# Nanobody mutations against a Macrococcus DUF2483 domain-containing protein

Target sequence: MAEKVSYYFSLKNSTLPLFVSQYTPNGALYTTDELKAKQYKGFEKGELQPPLETHNIHKLTETTTYKREKVEGLDNE

Starting nanobody: QVQLQESGGGLVQPGGSLRLSCAASGTTSRLLFMGWYRQAPGKERELVASIDFDDDTDYAESVEGRFTISRDNVKNTLYLQMNSLKPEDTAMYYCRDAYRDSWGQGTQVTVSS

Here is the predicted structure of the unmutated complex.
Amino acid sequence: MAEKVSYYFSLKNSTLPLFVSQYTPNGALYTTDELKAKQYKGFEKGELQPPLETHNIHKLTETTTYKREKVEGLDNE
Amino acid sequence: QVQLQESGGGLVQPGGSLRLSCAASGTTSRLLFMGWYRQAPGKERELVASIDFDDDTDYAESVEGRFTISRDNVKNTLYLQMNSLKPEDTAMYYCRDAYRDSWGQGTQVTVSS
């Protein structure tokens, strides 16, 4: 079983659901599409993160499971 | 803005145990992304264990099953329990607040027979 965790941010107190798609010292870009939010690892050196005074943080957990089963009873015997 | 102080390092024999502590001060804000890193002489600093704001943990393959990261939210302190120590674990160990990119001064761990 594999589990991957990443984080993304949304703008606080916004009437639209605005997610950070880019965050740099020169400014931020936002998208209304949660699937296009920039994904942060959280522990990368030098990665600039949006401030929590003005942003909410969200956590994405991706879990991969595999199931292998012998299929029975598909014939009439 | 946040100040991190490690302690608990020392000299230990192979197979021994140590518990590292990292006390955080200088902030009233929640500690979101905390990690233990280590650096052996001549090598790059590497992430050993991490814990996020939901207590979700992750470990380097070389220490998984032997090391345990935890924290005490009352004391605002991060821990690393290090069991079954090997000479390869010899390094300076650093506490990091990854959200603020703040580092402690480090505590030396030496595993030698």

The site combined target strand residues Y7, I57 and K59 with loop residues G42, F43, Q49 and L52. Numbering is sequential along each chain, not an antibody scheme. All structures and outcomes were predictions, so experiments might disagree. Each variant mutated the incumbent, the best nanobody so far, and was compared with it.

## F33H and D54F

Binder F33 in CDR1 rested against target Y7, G42, F43 and I57, while D54 in CDR2 formed a salt bridge with target K59. The variant ranked lower and was dropped. It had no reliable pose, perhaps because histidine offered less hydrophobic surface or because phenylalanine could not pair with lysine's charge.

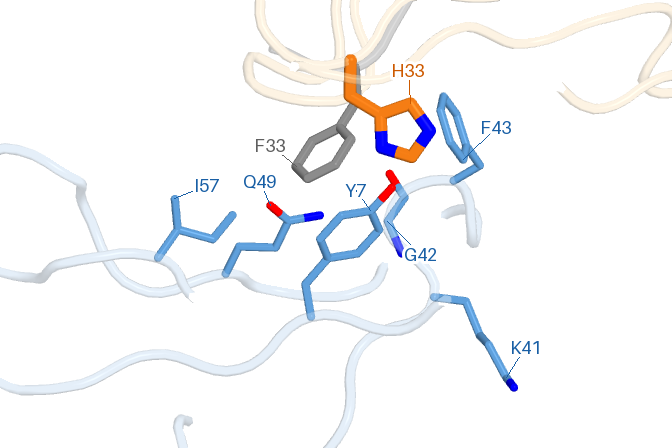
F33H, laid onto the earlier pose, with the old side chain gray, the new one orange and target Y7, G42, F43 and I57 blue. Dashes in these pictures mark polar contacts in a single prediction; the text goes by what most predictions agree on, which may be fewer bonds.

## D54G and R100Y

Binder D54 paired with target K59, whereas R100 in CDR3 had no consistent partner. Predicted binding worsened, and the incumbent stayed. Placement was uncertain, but glycine may have cost the salt bridge and loosened CDR2.

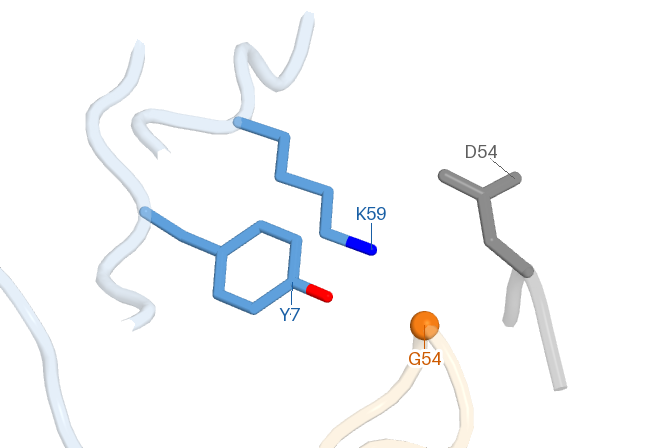
D54G beside target Y7 and K59.

## I51L and D56E

Binder I51 grazed target F43, and D56 formed a salt bridge with target K59 near the like-charged target E3. This conservative pair ranked lower and was discarded. No dependable pose emerged to explain why, although glutamate's extra length may have misplaced the charge.

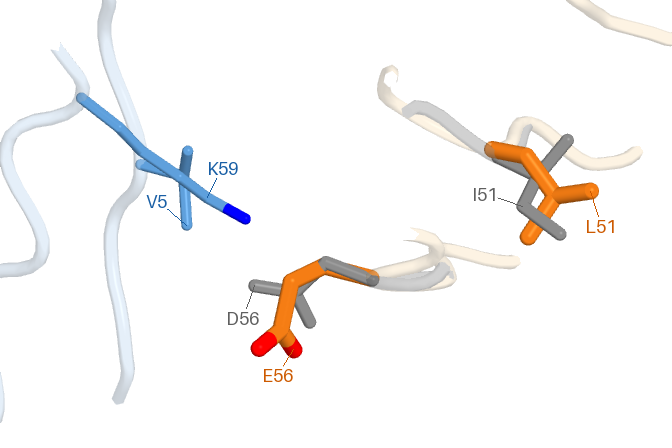
D56E and I51L, laid onto the earlier pose, with target V5 and K59.

## R96E and A98H

In CDR3, R96 hydrogen-bonded to the backbone of target F43, and A98 lay against the same residue. The variant was predicted to bind worse and was set aside. Its pose was unresolved. Glutamate cannot replace arginine as a hydrogen-bond donor, and histidine may have crowded the loop.

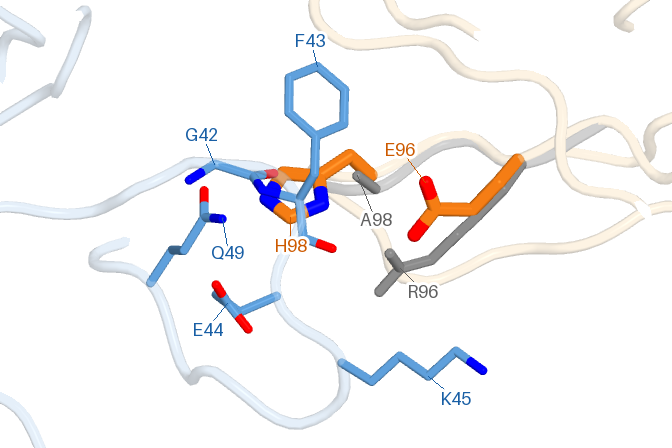
A98H and R96E, laid onto the earlier pose, with target F43, E44 and Q49.

## F33L and R96G

Binder F33 covered the patch around target F43, whose backbone was held by binder R96. The variant ranked below the incumbent and could not be placed reliably. Removing both the ring and the hydrogen-bond donor plausibly loosened the hold on this loop.

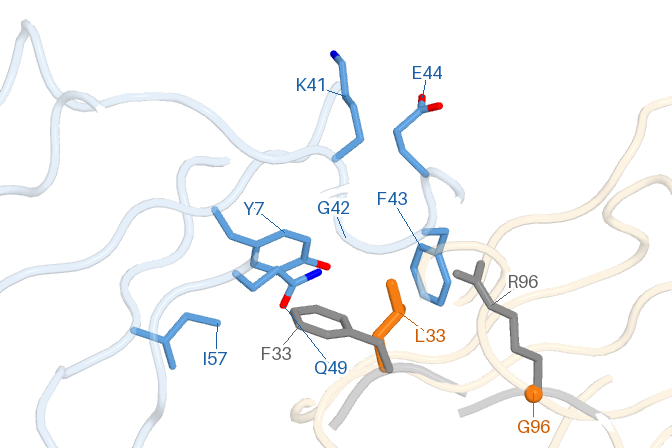
F33L and R96G, laid onto the earlier pose, with target Y7, G42 and F43.

## L32F and I51V

Binder L32 leaned on target L52, and I51 brushed target F43. The pair was predicted to bind worse and was not kept. Both positions stayed hydrophobic, and without a trustworthy pose the cause remained unclear.

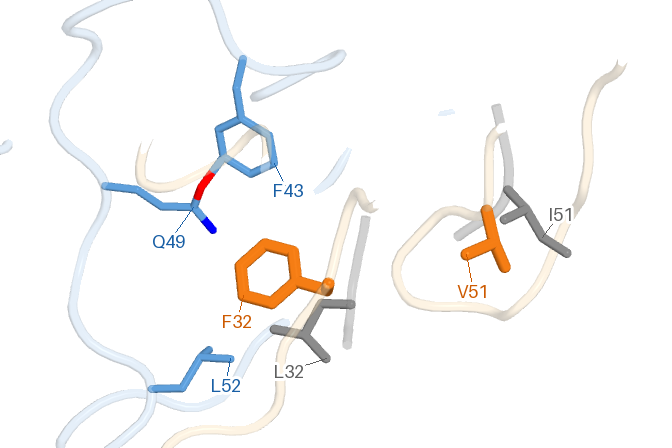
L32F and I51V with target F43, Q49 and L52.

## L32V and Y99V

Binder L32 and Y99 both touched target L52. Y99 also hydrogen-bonded to its backbone and lay against target Q49. The variant ranked lower, leaving the incumbent in place. Its contacts were uncertain, but the short valines may have failed to reach this loop.

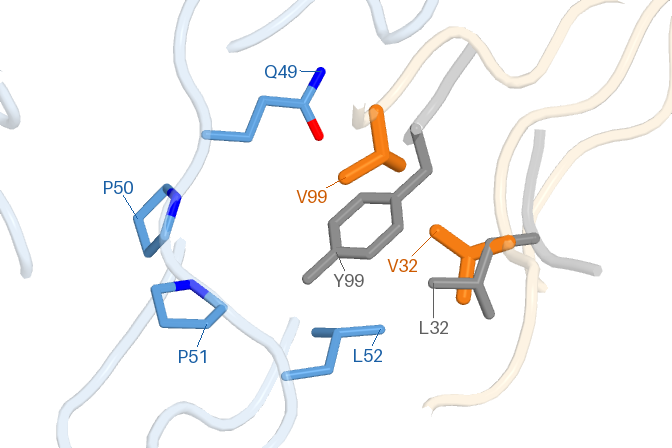
Y99V and L32V with target Q49, P50, P51 and L52.

## I51R and Y99L

Binder I51 had only marginal contact with target F43, while Y99 engaged target Q49 and L52. Predicted binding was worse, and neither mutation was retained. No clear pose formed. As with valine, position 99 may have missed its ring, or arginine may have disturbed CDR2.

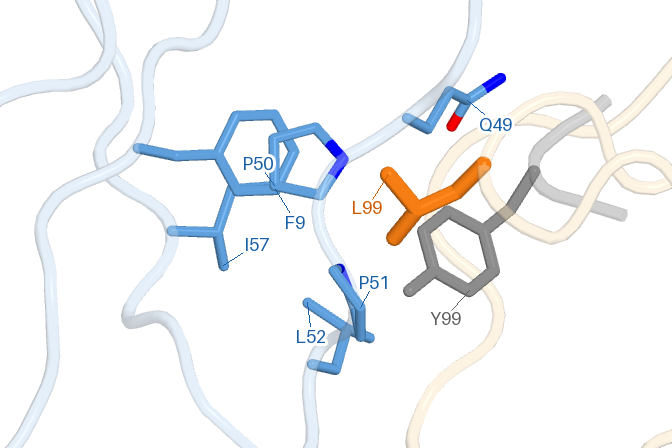
Y99L near target Q49, P51 and L52.

## F33L and A98T

Binder F33 and A98 both pressed against target F43, with F33 also reaching target Y7, G42 and I57. The variant ranked lower and was dropped. Its placement was doubtful. Leucine may have covered too little surface, or branched threonine may have fitted poorly where alanine sat.

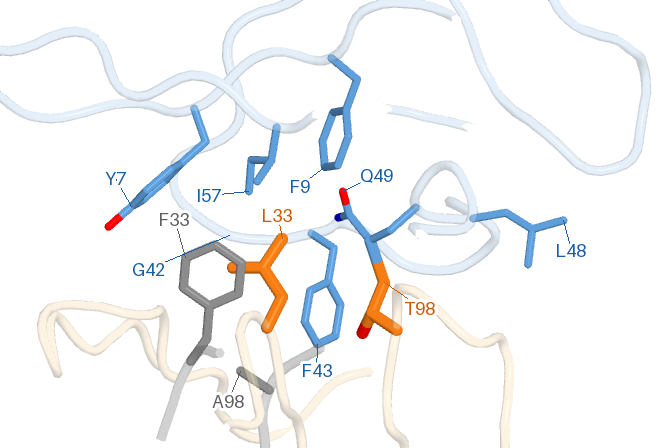
F33L and A98T with target Y7, F43, L48 and Q49.

## D52Y and A98G

Binder D52 hydrogen-bonded to target Y7 and formed a salt bridge with target K59, while A98 touched target F43. The variant was predicted to bind worse than the incumbent and lacked a credible pose. Tyrosine may not have repaid the lost polar contacts, or alanine's methyl group may have been missed.

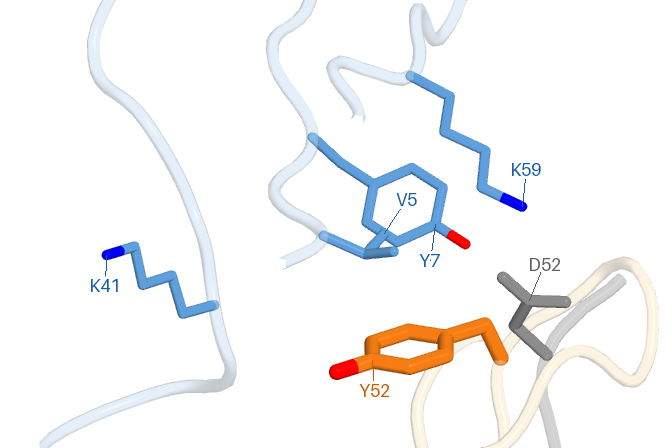
D52Y with target V5, Y7, K41 and K59.

## S50R and I51G

Binder S50 sat against target F43, which I51 only skimmed. The pair ranked lower and was rejected. Its contacts could not be assigned, but arginine could have crowded the target ring, or glycine could have destabilized the base of CDR2.

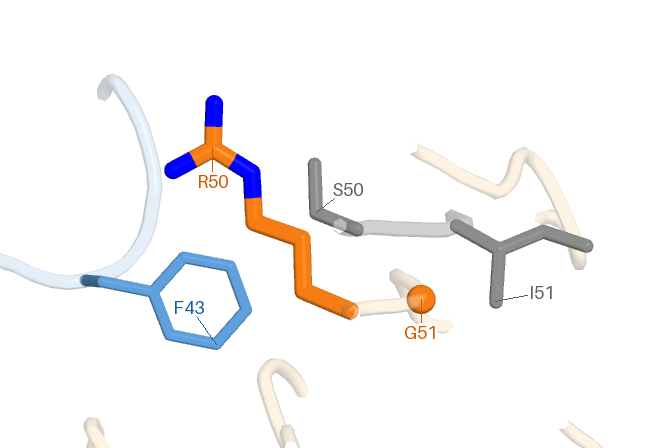
S50R and I51G beside target F43.

## F33L and D101E

Binder F33 spanned target Y7, G42, F43 and I57, while D101 had no lasting contact. Predicted binding fell, and the starting design remained the incumbent. The pose was again uncertain. F33L had now lost with different partners, suggesting that the ring mattered, though it was never tested alone.

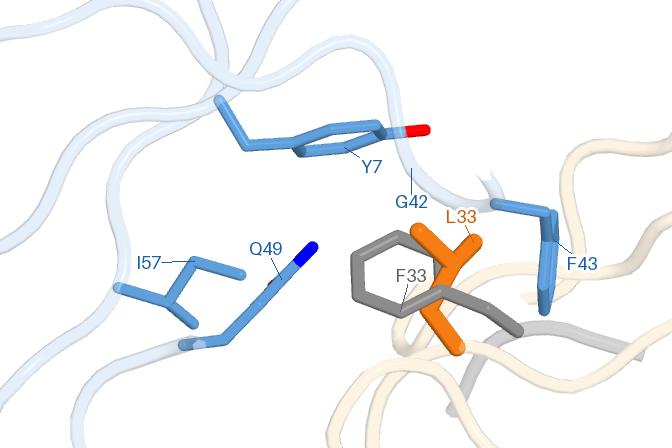
F33L among target Y7, G42, F43 and I57.

## D52N and F53Y

Binder D52 engaged target Y7 and K59, and F53 lay across target Y7, I57 and K59. The variant ranked lower and was discarded. It gave no reliable pose. Asparagine may have surrendered the salt bridge without adding packing, or tyrosine's hydroxyl may have fitted poorly.

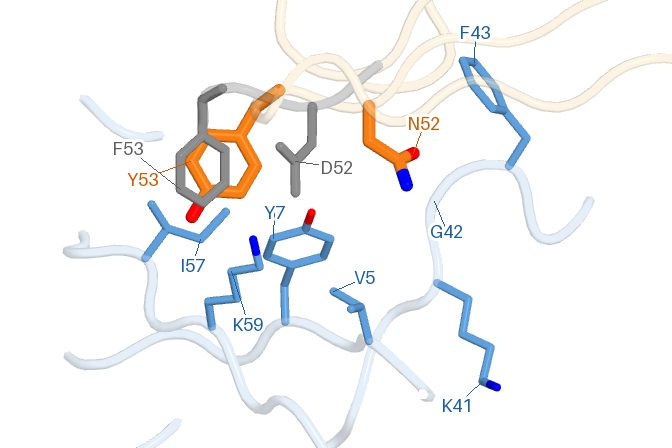
D52N and F53Y with target Y7, I57 and K59.

## D52W and F53R

Binder D52 made polar contacts with target Y7 and K59, and F53 covered both, along with target I57. This variant was predicted to bind far better and became the incumbent.

The pose shifted. Binder W52 nestled among target Y7, Y40, K41 and F43 and hydrogen-bonded to the K41 backbone, while R53 merely grazed target L52. Binder L32 gained contact with target F9, Q49 and I57. Binder F33 left target Y7 and I57, and S50 left target F43.

Tryptophan probably suited this aromatic patch by combining a broad ring with an NH donor. However, removing F53 may have permitted the shift, so neither mutation could be credited alone.

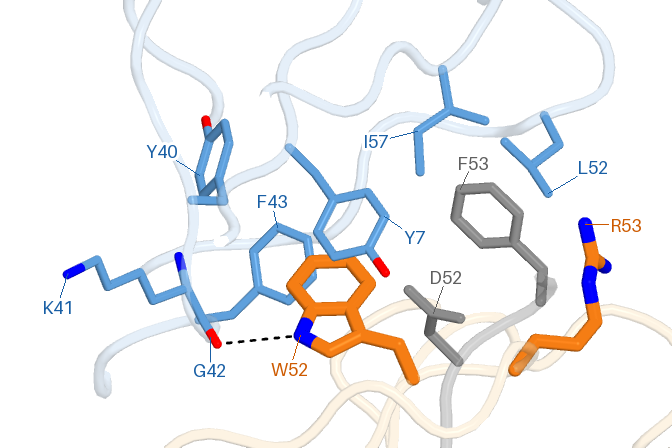
D52W and F53R with target Y7, Y40, K41, F43 and L52.

## F33W and R100Y

Binder F33 now touched target G42 and F43, and R100 still had no regular partner. The variant ranked higher, and both mutations were carried forward.

Binder W33 kept the same neighbors, and Y100 made no consistent contact. Elsewhere, binder Y37 gained packing against target K45 and A98 against target L48, while L32 lost target I57. The larger ring may have better covered the surface left open by the target's glycine, though an indirect effect of Y100 remained possible.

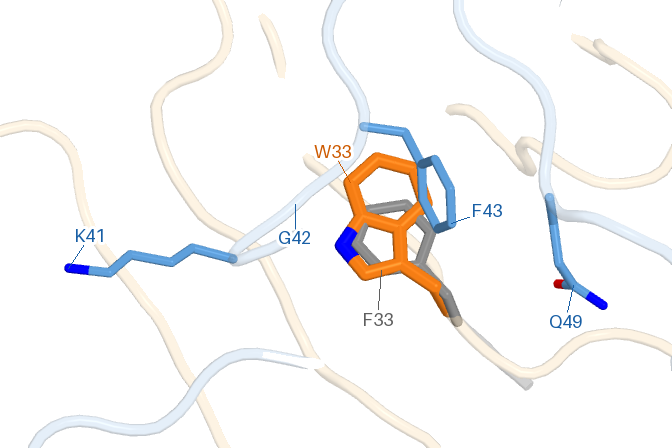
F33W with target K41, G42, F43 and Q49.

## W33R and W52F

Binder W33 lay over target G42 and F43, while W52 filled the aromatic patch and bonded to the backbone of target K41. The variant ranked far lower, and the incumbent stood. No dependable pose remained. Arginine probably matched the nonpolar surface poorly, and phenylalanine lacked tryptophan's breadth and NH, but their effects were not separated.

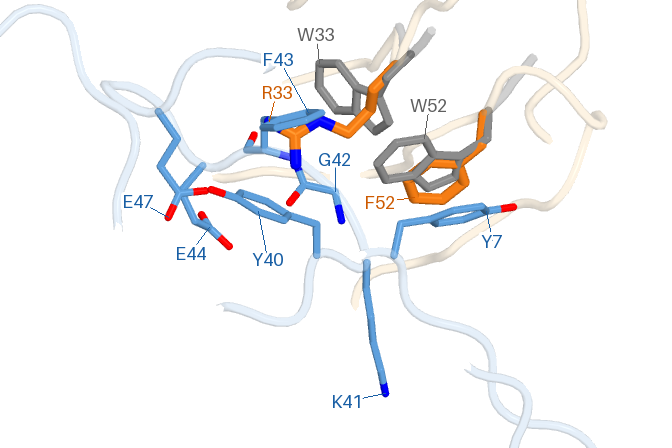
W52F and W33R, laid onto the earlier pose, with target Y40, K41, G42 and F43.

## The design with F33W, D52W, F53R and R100Y

The best design overall ranked far higher than the start and had a confidently predicted interface.

Final sequence: QVQLQESGGGLVQPGGSLRLSCAASGTTSRLLWMGWYRQAPGKERELVASIWRDDDTDYAESVEGRFTISRDNVKNTLYLQMNSLKPEDTAMYYCRDAYYDSWGQGTQVTVSS

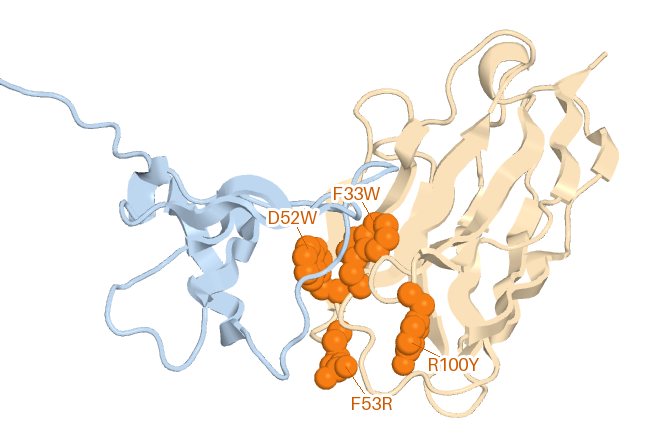
The final complex, with the target pale blue, the binder pale orange and the mutated side chains as orange spheres.

The predictions favored large aromatics at binder positions 33 and 52, with tryptophans meeting the target's Y40 to F43 stretch. They also favored keeping binder L32, the small A98 and the aromatic Y99 around target Q49. Binder R53 and Y100 had no clear interface role.

Complementary charges surrounded this modelled core. Binder D54 and D56 paired with target K59, binder R30 with target E53, and binder E44 with target K45. Binder Y37 and R96 hydrogen-bonded to the target loop's backbone.

Because mutations came in pairs, the cautions are tentative. The predictions disfavored smaller or charged residues at binder position 33, replacing W52 or R96, resizing L32, S50 or A98, removing the ring at 99, and altering the acids at 54 and 56.